The starting design is a 72-residue minibinder that lays its second and third helices against a largely helical face of a MafI family immunity protein from Shewanella.

Target: MKAGFKVKNIDEQIRNLLASATCGLSDFDVKNASEFIDHNEFGVAFELICDQLYENESQISSELIADISRIAKLMQLEDNSWSFLKENVG

Starting design: MVTIEEAERLIRIIVASDRPSRFMLRQLEAIEEALEAAEEEGVPIDQDRLETIAAVLRRMMAHKYGAAEVAQ

Backbone model:
């Protein structure tokens, strides 16, 4: 059952993404994203991370954007959920 | 208790607030769509999701709108 595997792995993947994104997020953003993860709201957590990286005008490393892209694919999200962050890559 | 009524109150508070964040507006849209689907089509509300979103939105409102006033 592929869906069950993706949900379990996505927990670890989203937590790792959050850890990688911490430089571009406030402690408050990290706390809120963690709460969504703890309640299995992985899609909402992903959206919060991306939205707050954008809102904060955070500089996005090529490694971070690659991780964001990979996780969006795992979650079957459309590219427009994160692709606006490409403007901040540097 | 986080209920449909609490979600509706949260929507009103955020809509009346000054400069809600992009994320807050996105989640309000999702909540409004879920409430409309429940009312008009009988679609069940995902209570766990609603409660988690509401808790975070209330915390974000307190932090952004007037955290010092709320923390008093």
């Amino acid at each position: 059952m592929k869906a069950g595997f993706k949900v379990k792995n996505i927990d670890e993947q989203i937590r790792n993404l959050l850890a990688s994104a911490t430089c571009g997020l406030s402690d408050f953003d990290v706390k809120n994203a963690s709460e969504f993860i703890d309640h299995n709201e992985f899609g909402v957590a992903f959206e919060l991370i991306c939205d707050q990286l954008y809102e904060n005008e955070s500089q996005i490393s090529s490694e971070l954007i690659a991780d964001i892209s990979r996780i969006a694919k795992l979650m079957q999200l459309e590219d427009n959920s994160w692709s606006f962050l490409k403007e901040n890559v540097g | 208790m986080v209920t449909i009524e609490e979600a509706e109150r949260l929507i009103r508070i955020i809509v009346a607030s000054d400069r809600p964040s992009r994320f807050m507006l996105r989640q309000l849209e999702a909540i409004e769509e879920a409430l409309e689907a429940a009312e008009e089509e009988g679609v069940p509300i995902d209570q766990d999701r609603l409660e988690t979103i509401a808790a975070v939105l209330r915390r974000m409102m307190a932090h952004k709108y007037g955290a010092a006033e709320v923390a008093q």

On the binder's second helix, Phe23 lies against the target's Phe36, Val44, Glu47, Leu48 and Asp51, and Gln27 hydrogen-bonds to Glu47. The third helix runs from Arg49, beside the target's loop residue Glu41, across target Phe36 to target Phe28. All structures and outcomes here come from computation, and none has been measured experimentally.

The first variant changes Arg49 to His and Ala54 to Val, and the modelled interface improves. His49 keeps the contact with target Glu41 and adds a hydrogen bond, while position 54 stays clear of the target. Elsewhere, binder Arg26 bonds to the backbone of target Ser81, binder Ile53 meets target Val44, and binder Asp46 no longer crowds the like charge of Glu41. The credit cannot be divided, and both changes enter the reference, the best design so far.

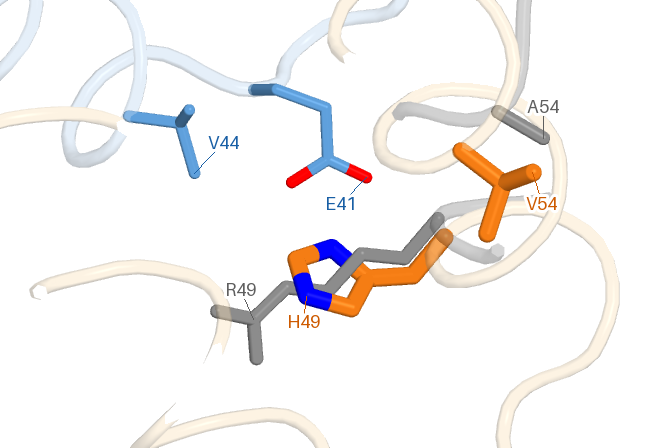
Arg49 to His and Ala54 to Val near target Glu41 and Val44, with old side chains gray, new ones orange and target residues blue. Only one of the repeated predictions is pictured each time, with dashes for its possible hydrogen bonds; a bond that most other predictions lack is treated as absent in the text.

Changing Phe23 to Gln is expected to hurt greatly. The ring covered the target's nonpolar Phe36, Val44 and Leu48, and with the amide no reliable binding pose emerges. A polar group is probably a poor cover for this patch.

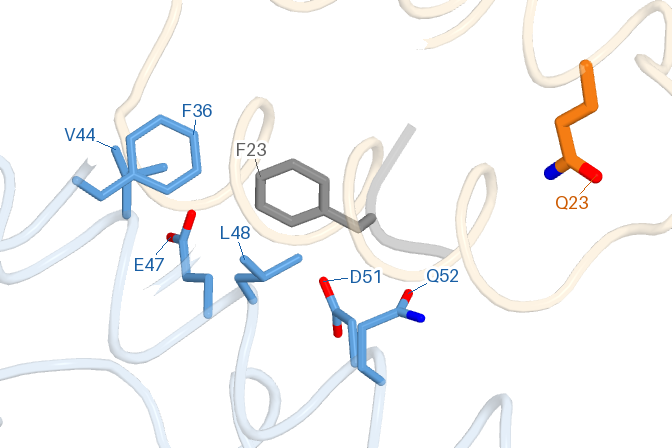
Phe23 to Gln, overlaid on the reference pose, with target Phe36, Val44 and Leu48.

With Arg26 to Tyr and Gln27 to Ile, the modelled interface deteriorates sharply. Arg26 formed salt bridges to target Glu47 and Asp51 and bonded to Ser81, whereas Tyr merely rests on Val44 and Glu47. Ile27 cannot replace the glutamine's hydrogen bond to Glu47, and binder Arg22 loses its salt bridge to Asp51. This acidic surface seems to need polar partners.

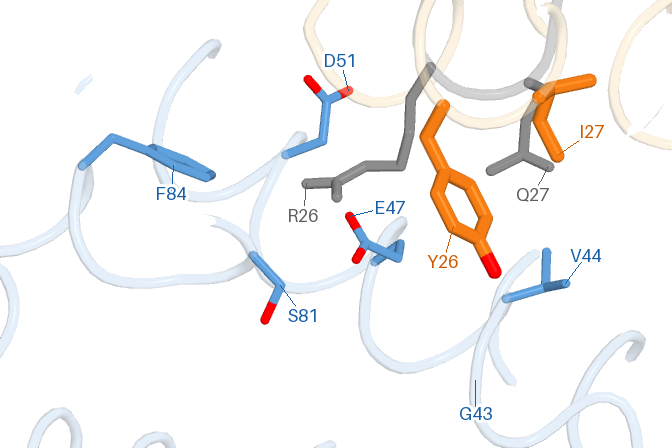
Arg26 to Tyr and Gln27 to Ile beside target Val44, Glu47, Asp51 and Ser81.

Arg22 to Glu together with Met60 to Leu is expected to do serious harm. Arg22 paired with target Asp51 and lay against Phe84, but Glu only grazes Asp51, whose charge it shares. Leu60 keeps target Phe28 and loses Leu48. Charge reversal is the likelier culprit, though this pair cannot establish that.

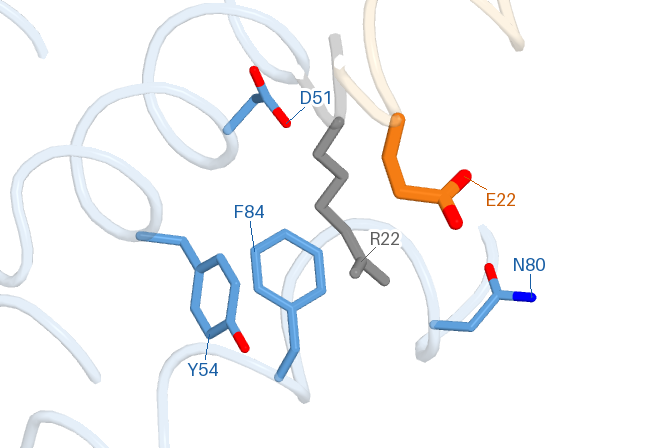
Arg22 to Glu with target Asp51, Tyr54 and Phe84.

When Phe23 is changed to Arg, the modelled interface deteriorates severely. No dependable pose remains. Although target Glu47 and Asp51 border the site, their attraction apparently cannot pay for putting a charge on its nonpolar floor.

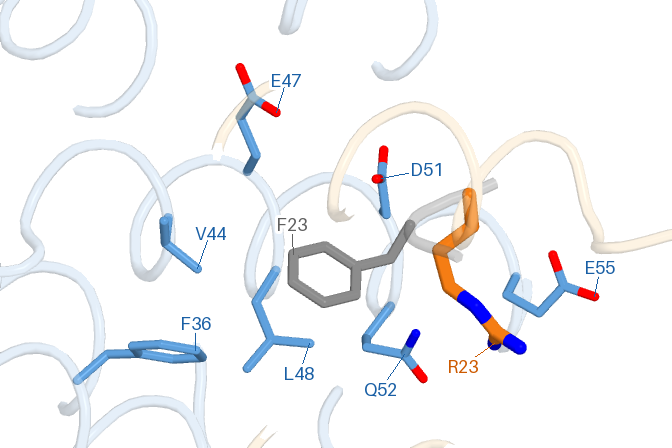
Phe23 to Arg among target Phe36, Val44, Glu47, Leu48 and Asp51.

Met60 to Val leaves the modelled interface about the same. The shorter side chain still touches target Phe28 but gives up Leu48, suggesting that the longer reach is dispensable. The reference keeps Met.

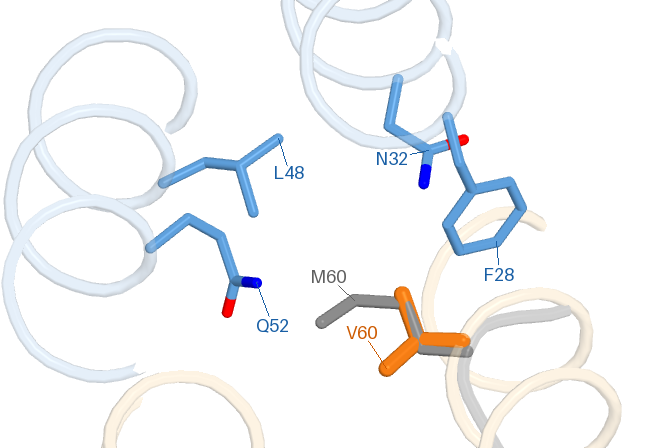
Met60 to Val near target Phe28 and Leu48.

Combining Gln27 to Asn with Met60 to Glu is expected to hurt badly. The binder cannot be placed with confidence. Asn may be too short to bond to target Glu47, and Glu brings a charge to where Met touched target Phe28 and Leu48; either could be responsible.

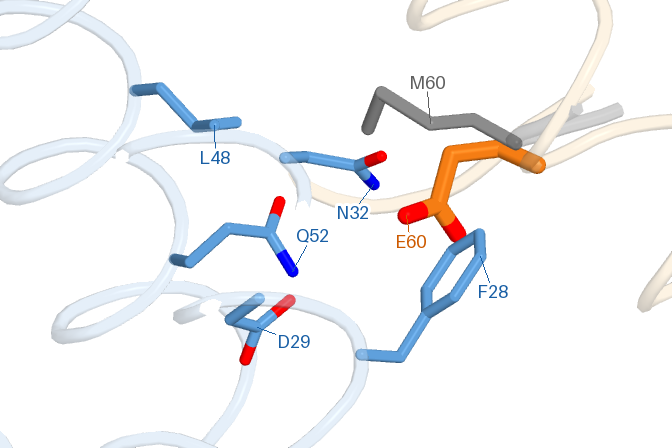
Met60 to Glu, overlaid on the reference pose, with target Phe28, Asp29 and Leu48.

On changing Phe23 to Ala, the modelled interface deteriorates greatly. The methyl group only brushes target Leu48, Asp51 and Gln52, leaving Phe36 and Val44 out of reach. Binder Arg22 also loses its salt bridge, and Arg26 its bond to target Ser81, so the ring may help seat its neighbors.

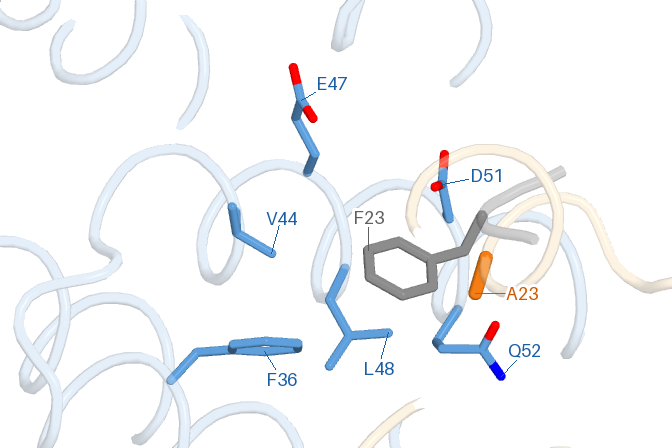
Phe23 to Ala with target Phe36, Val44, Leu48, Asp51 and Gln52.

Arg22 to Pro is expected to hurt. Proline makes only glancing contact with target Asp51 and Glu55, with no salt bridge and no packing on Phe84, and binder Arg26 lets go of target Ser81. Arginine's length and charge both appear useful here.

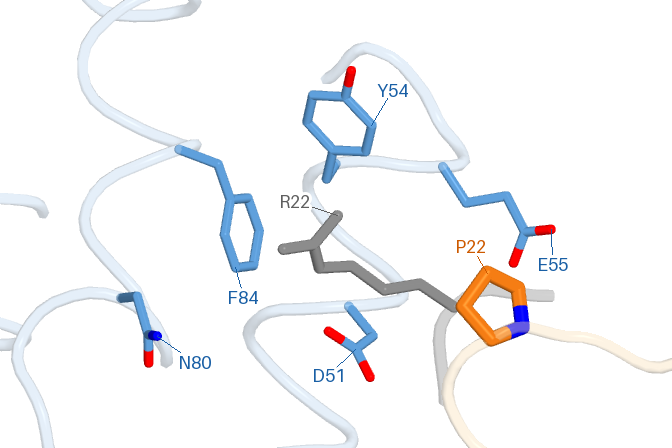
Arg22 to Pro near target Asp51, Glu55 and Phe84.

The modelled interface deteriorates drastically with Arg22 to Gln and Arg26 to Gln. Both arginines formed salt bridges to target Asp51, and without them no convincing pose is found. Neutral hydrogen-bond donors seem an inadequate substitute for the pair of charges.

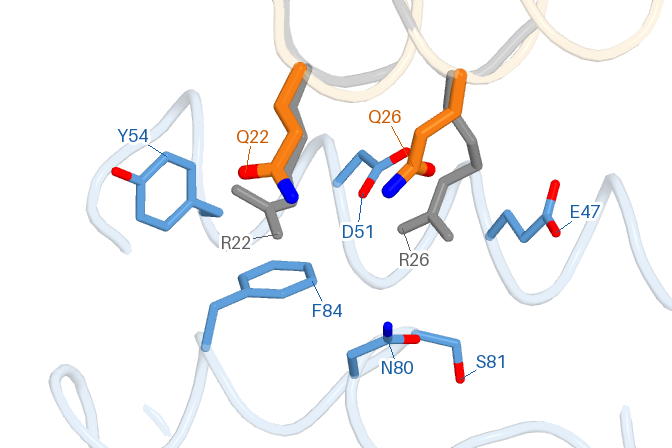
Arg22 to Gln and Arg26 to Gln, overlaid on the reference pose, with target Glu47, Asp51 and Ser81.

Phe23 to Leu is expected to hurt severely. Leucine is nonpolar, yet it too leaves the binder without a settled pose. Taken with Gln, Arg and Ala, this suggests that the target's patch needs the breadth and flatness of the ring as well as its hydrophobicity.

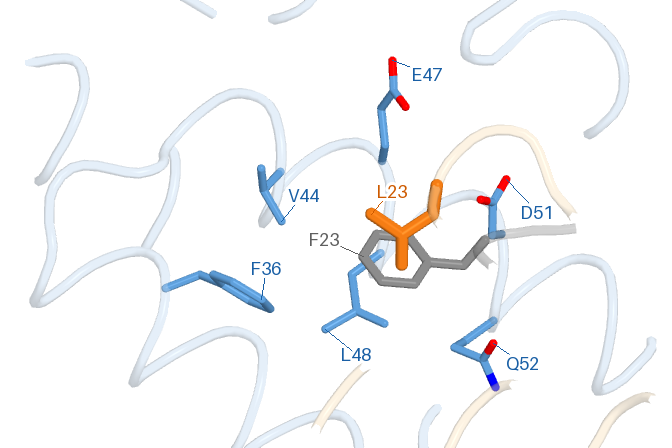
Phe23 to Leu among target Phe36, Val44 and Leu48.

With Thr52 to Ala, the modelled interface improves. Thr lay against target Phe36 and His39, while Ala only skims Phe36 and Glu41. The contacts do not explain the gain, though a smaller side chain may let the helix settle more comfortably. Ala52 joins the reference.

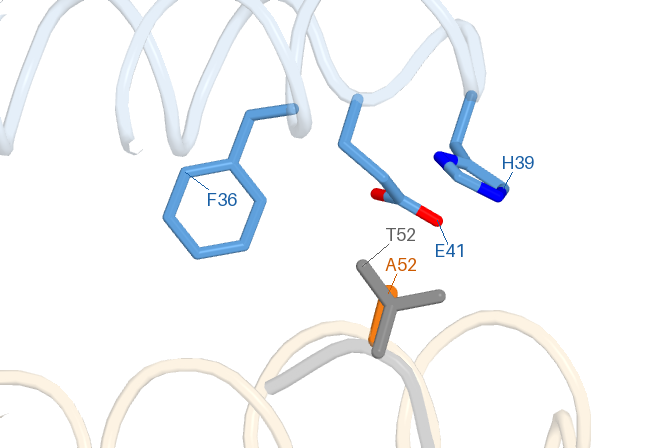
Thr52 to Ala beside target Phe36, His39 and Glu41.

Arg26 to Tyr, now on its own, is expected to hurt. Tyr stays against target Glu47 but forfeits the salt bridge to Asp51 and the bond to Ser81. New hydrogen bonds from binder residues 21 to 23 reach Asp51, yet Arg22 loses its salt bridge there, and the exchange appears to be a poor one.

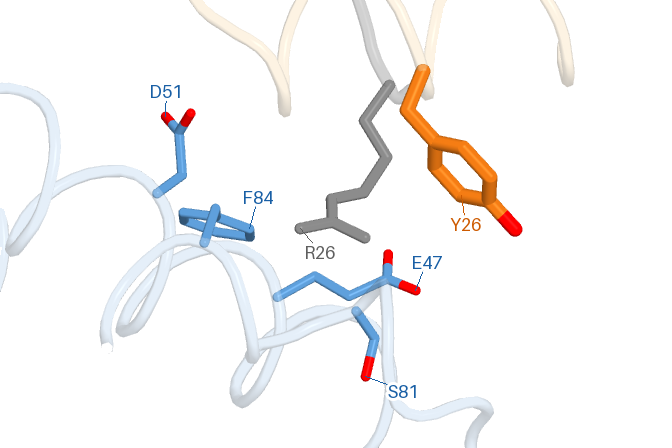
Arg26 to Tyr with target Glu47, Asp51 and Ser81.

The modelled interface improves when Ile53 is changed to Val. Ile packed against target Val44, whereas Val touches it and Phe36 only lightly. Binder Ala52 now rests properly on Phe36, so trimming its neighbor may allow a closer fit. Val53 is carried forward.

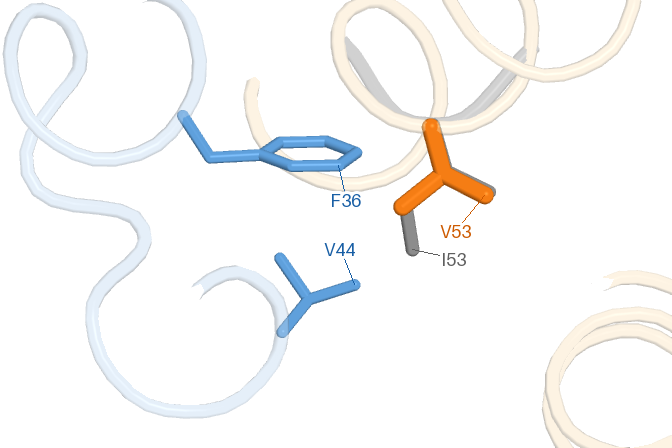
Ile53 to Val near target Phe36 and Val44.

Gln27 to Arg with Ala52 to Ser is expected to hurt substantially. Gln bonded to target Glu47 and Ala touched Phe36, but the variant has no trustworthy pose. Arg might fit poorly despite its complementary charge, or the serine hydroxyl might be unwelcome against the ring.

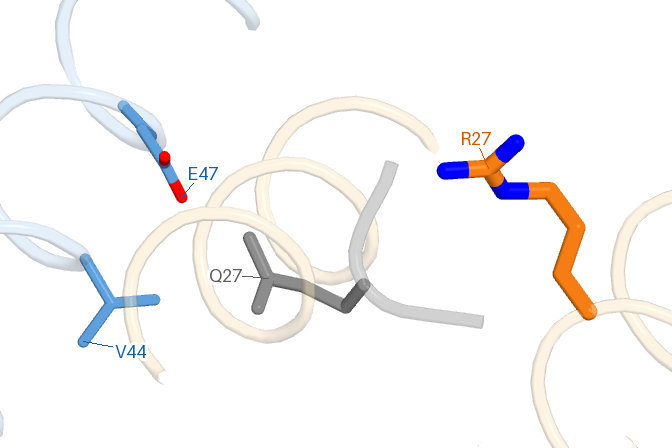
Gln27 to Arg, overlaid on the reference pose, with target Val44 and Glu47.

Under Phe23 to Leu and Arg26 to Leu, the modelled interface deteriorates heavily. Again the placement is uncertain. Leu23 had that effect alone, so little is learned about Leu26, although it cannot supply the arginine's bonds to target Asp51 and Ser81.

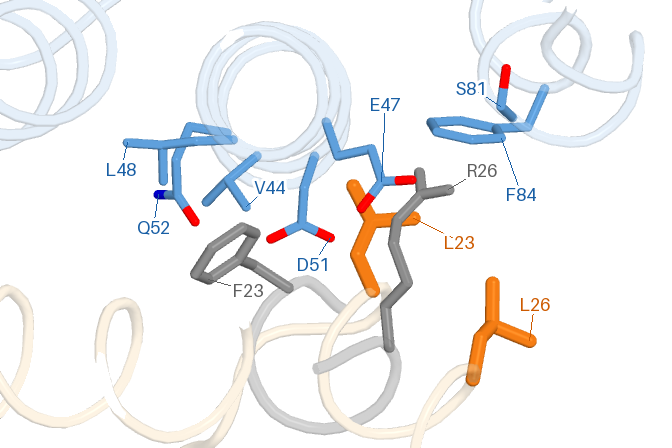
Phe23 to Leu and Arg26 to Leu with target Val44, Leu48, Asp51 and Ser81.

Ala52 to Val with Lys64 to His is expected to hurt. Val touches target Phe36 and His39, much as Thr did, while His64 drops the lysine's salt bridge to target Glu55 and makes no lasting contact. Renewed bulk, lost charge or both could account for the result.

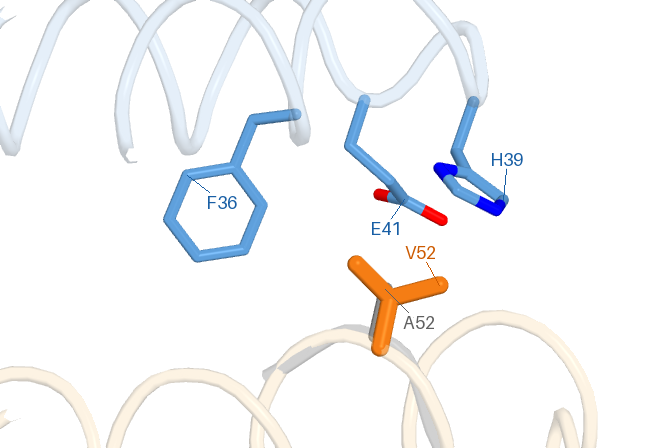
Ala52 to Val beside target Phe36, His39 and Glu41.

The best design overall carries His49, Ala52, Val53 and Val54. Its modelled interface is confidently placed and greatly improved over the start.

Final design: MVTIEEAERLIRIIVASDRPSRFMLRQLEAIEEALEAAEEEGVPIDQDHLEAVVAVLRRMMAHKYGAAEVAQ

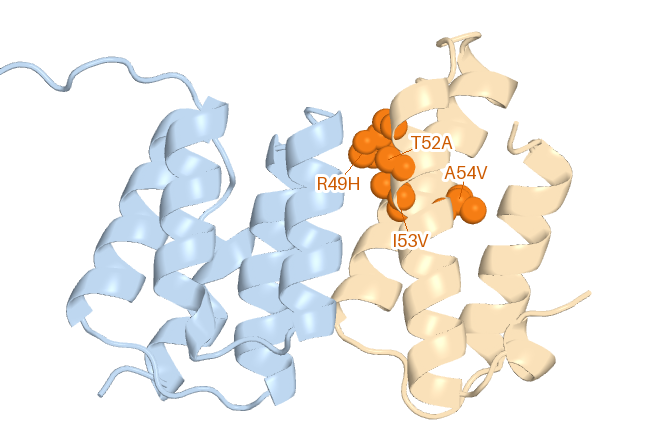
The final complex, with the target pale blue, the binder pale orange and side chains that differ from the start as orange spheres.

The predictions favor a binder that covers the target's Phe36, Val44 and Leu48 with Phe at position 23, where smaller, aliphatic, polar and charged replacements all fare much worse. Beside it, they favor arginines at 22 and 26, which pair with target Asp51 and reach Phe84 and Ser81 respectively. Gln27 bonding to target Glu47 and Lys64 pairing with target Glu55 are worth keeping, although neither was changed alone.

Along the binder's third helix, the predictions favor compact nonpolar side chains near target Phe36, Ala at 52 and Val at 53, and either Met or Val at 60 against target Phe28. The best design also has His49 bonded to target Glu41, and retains Val56 on target Phe36 and Arg59 bonded to target Asn32 and Glu35. The things to avoid are losing the ring at 23, removing or reversing the positive charges facing target Asp51 and, more tentatively, adding bulk at 52 or an acid at 60.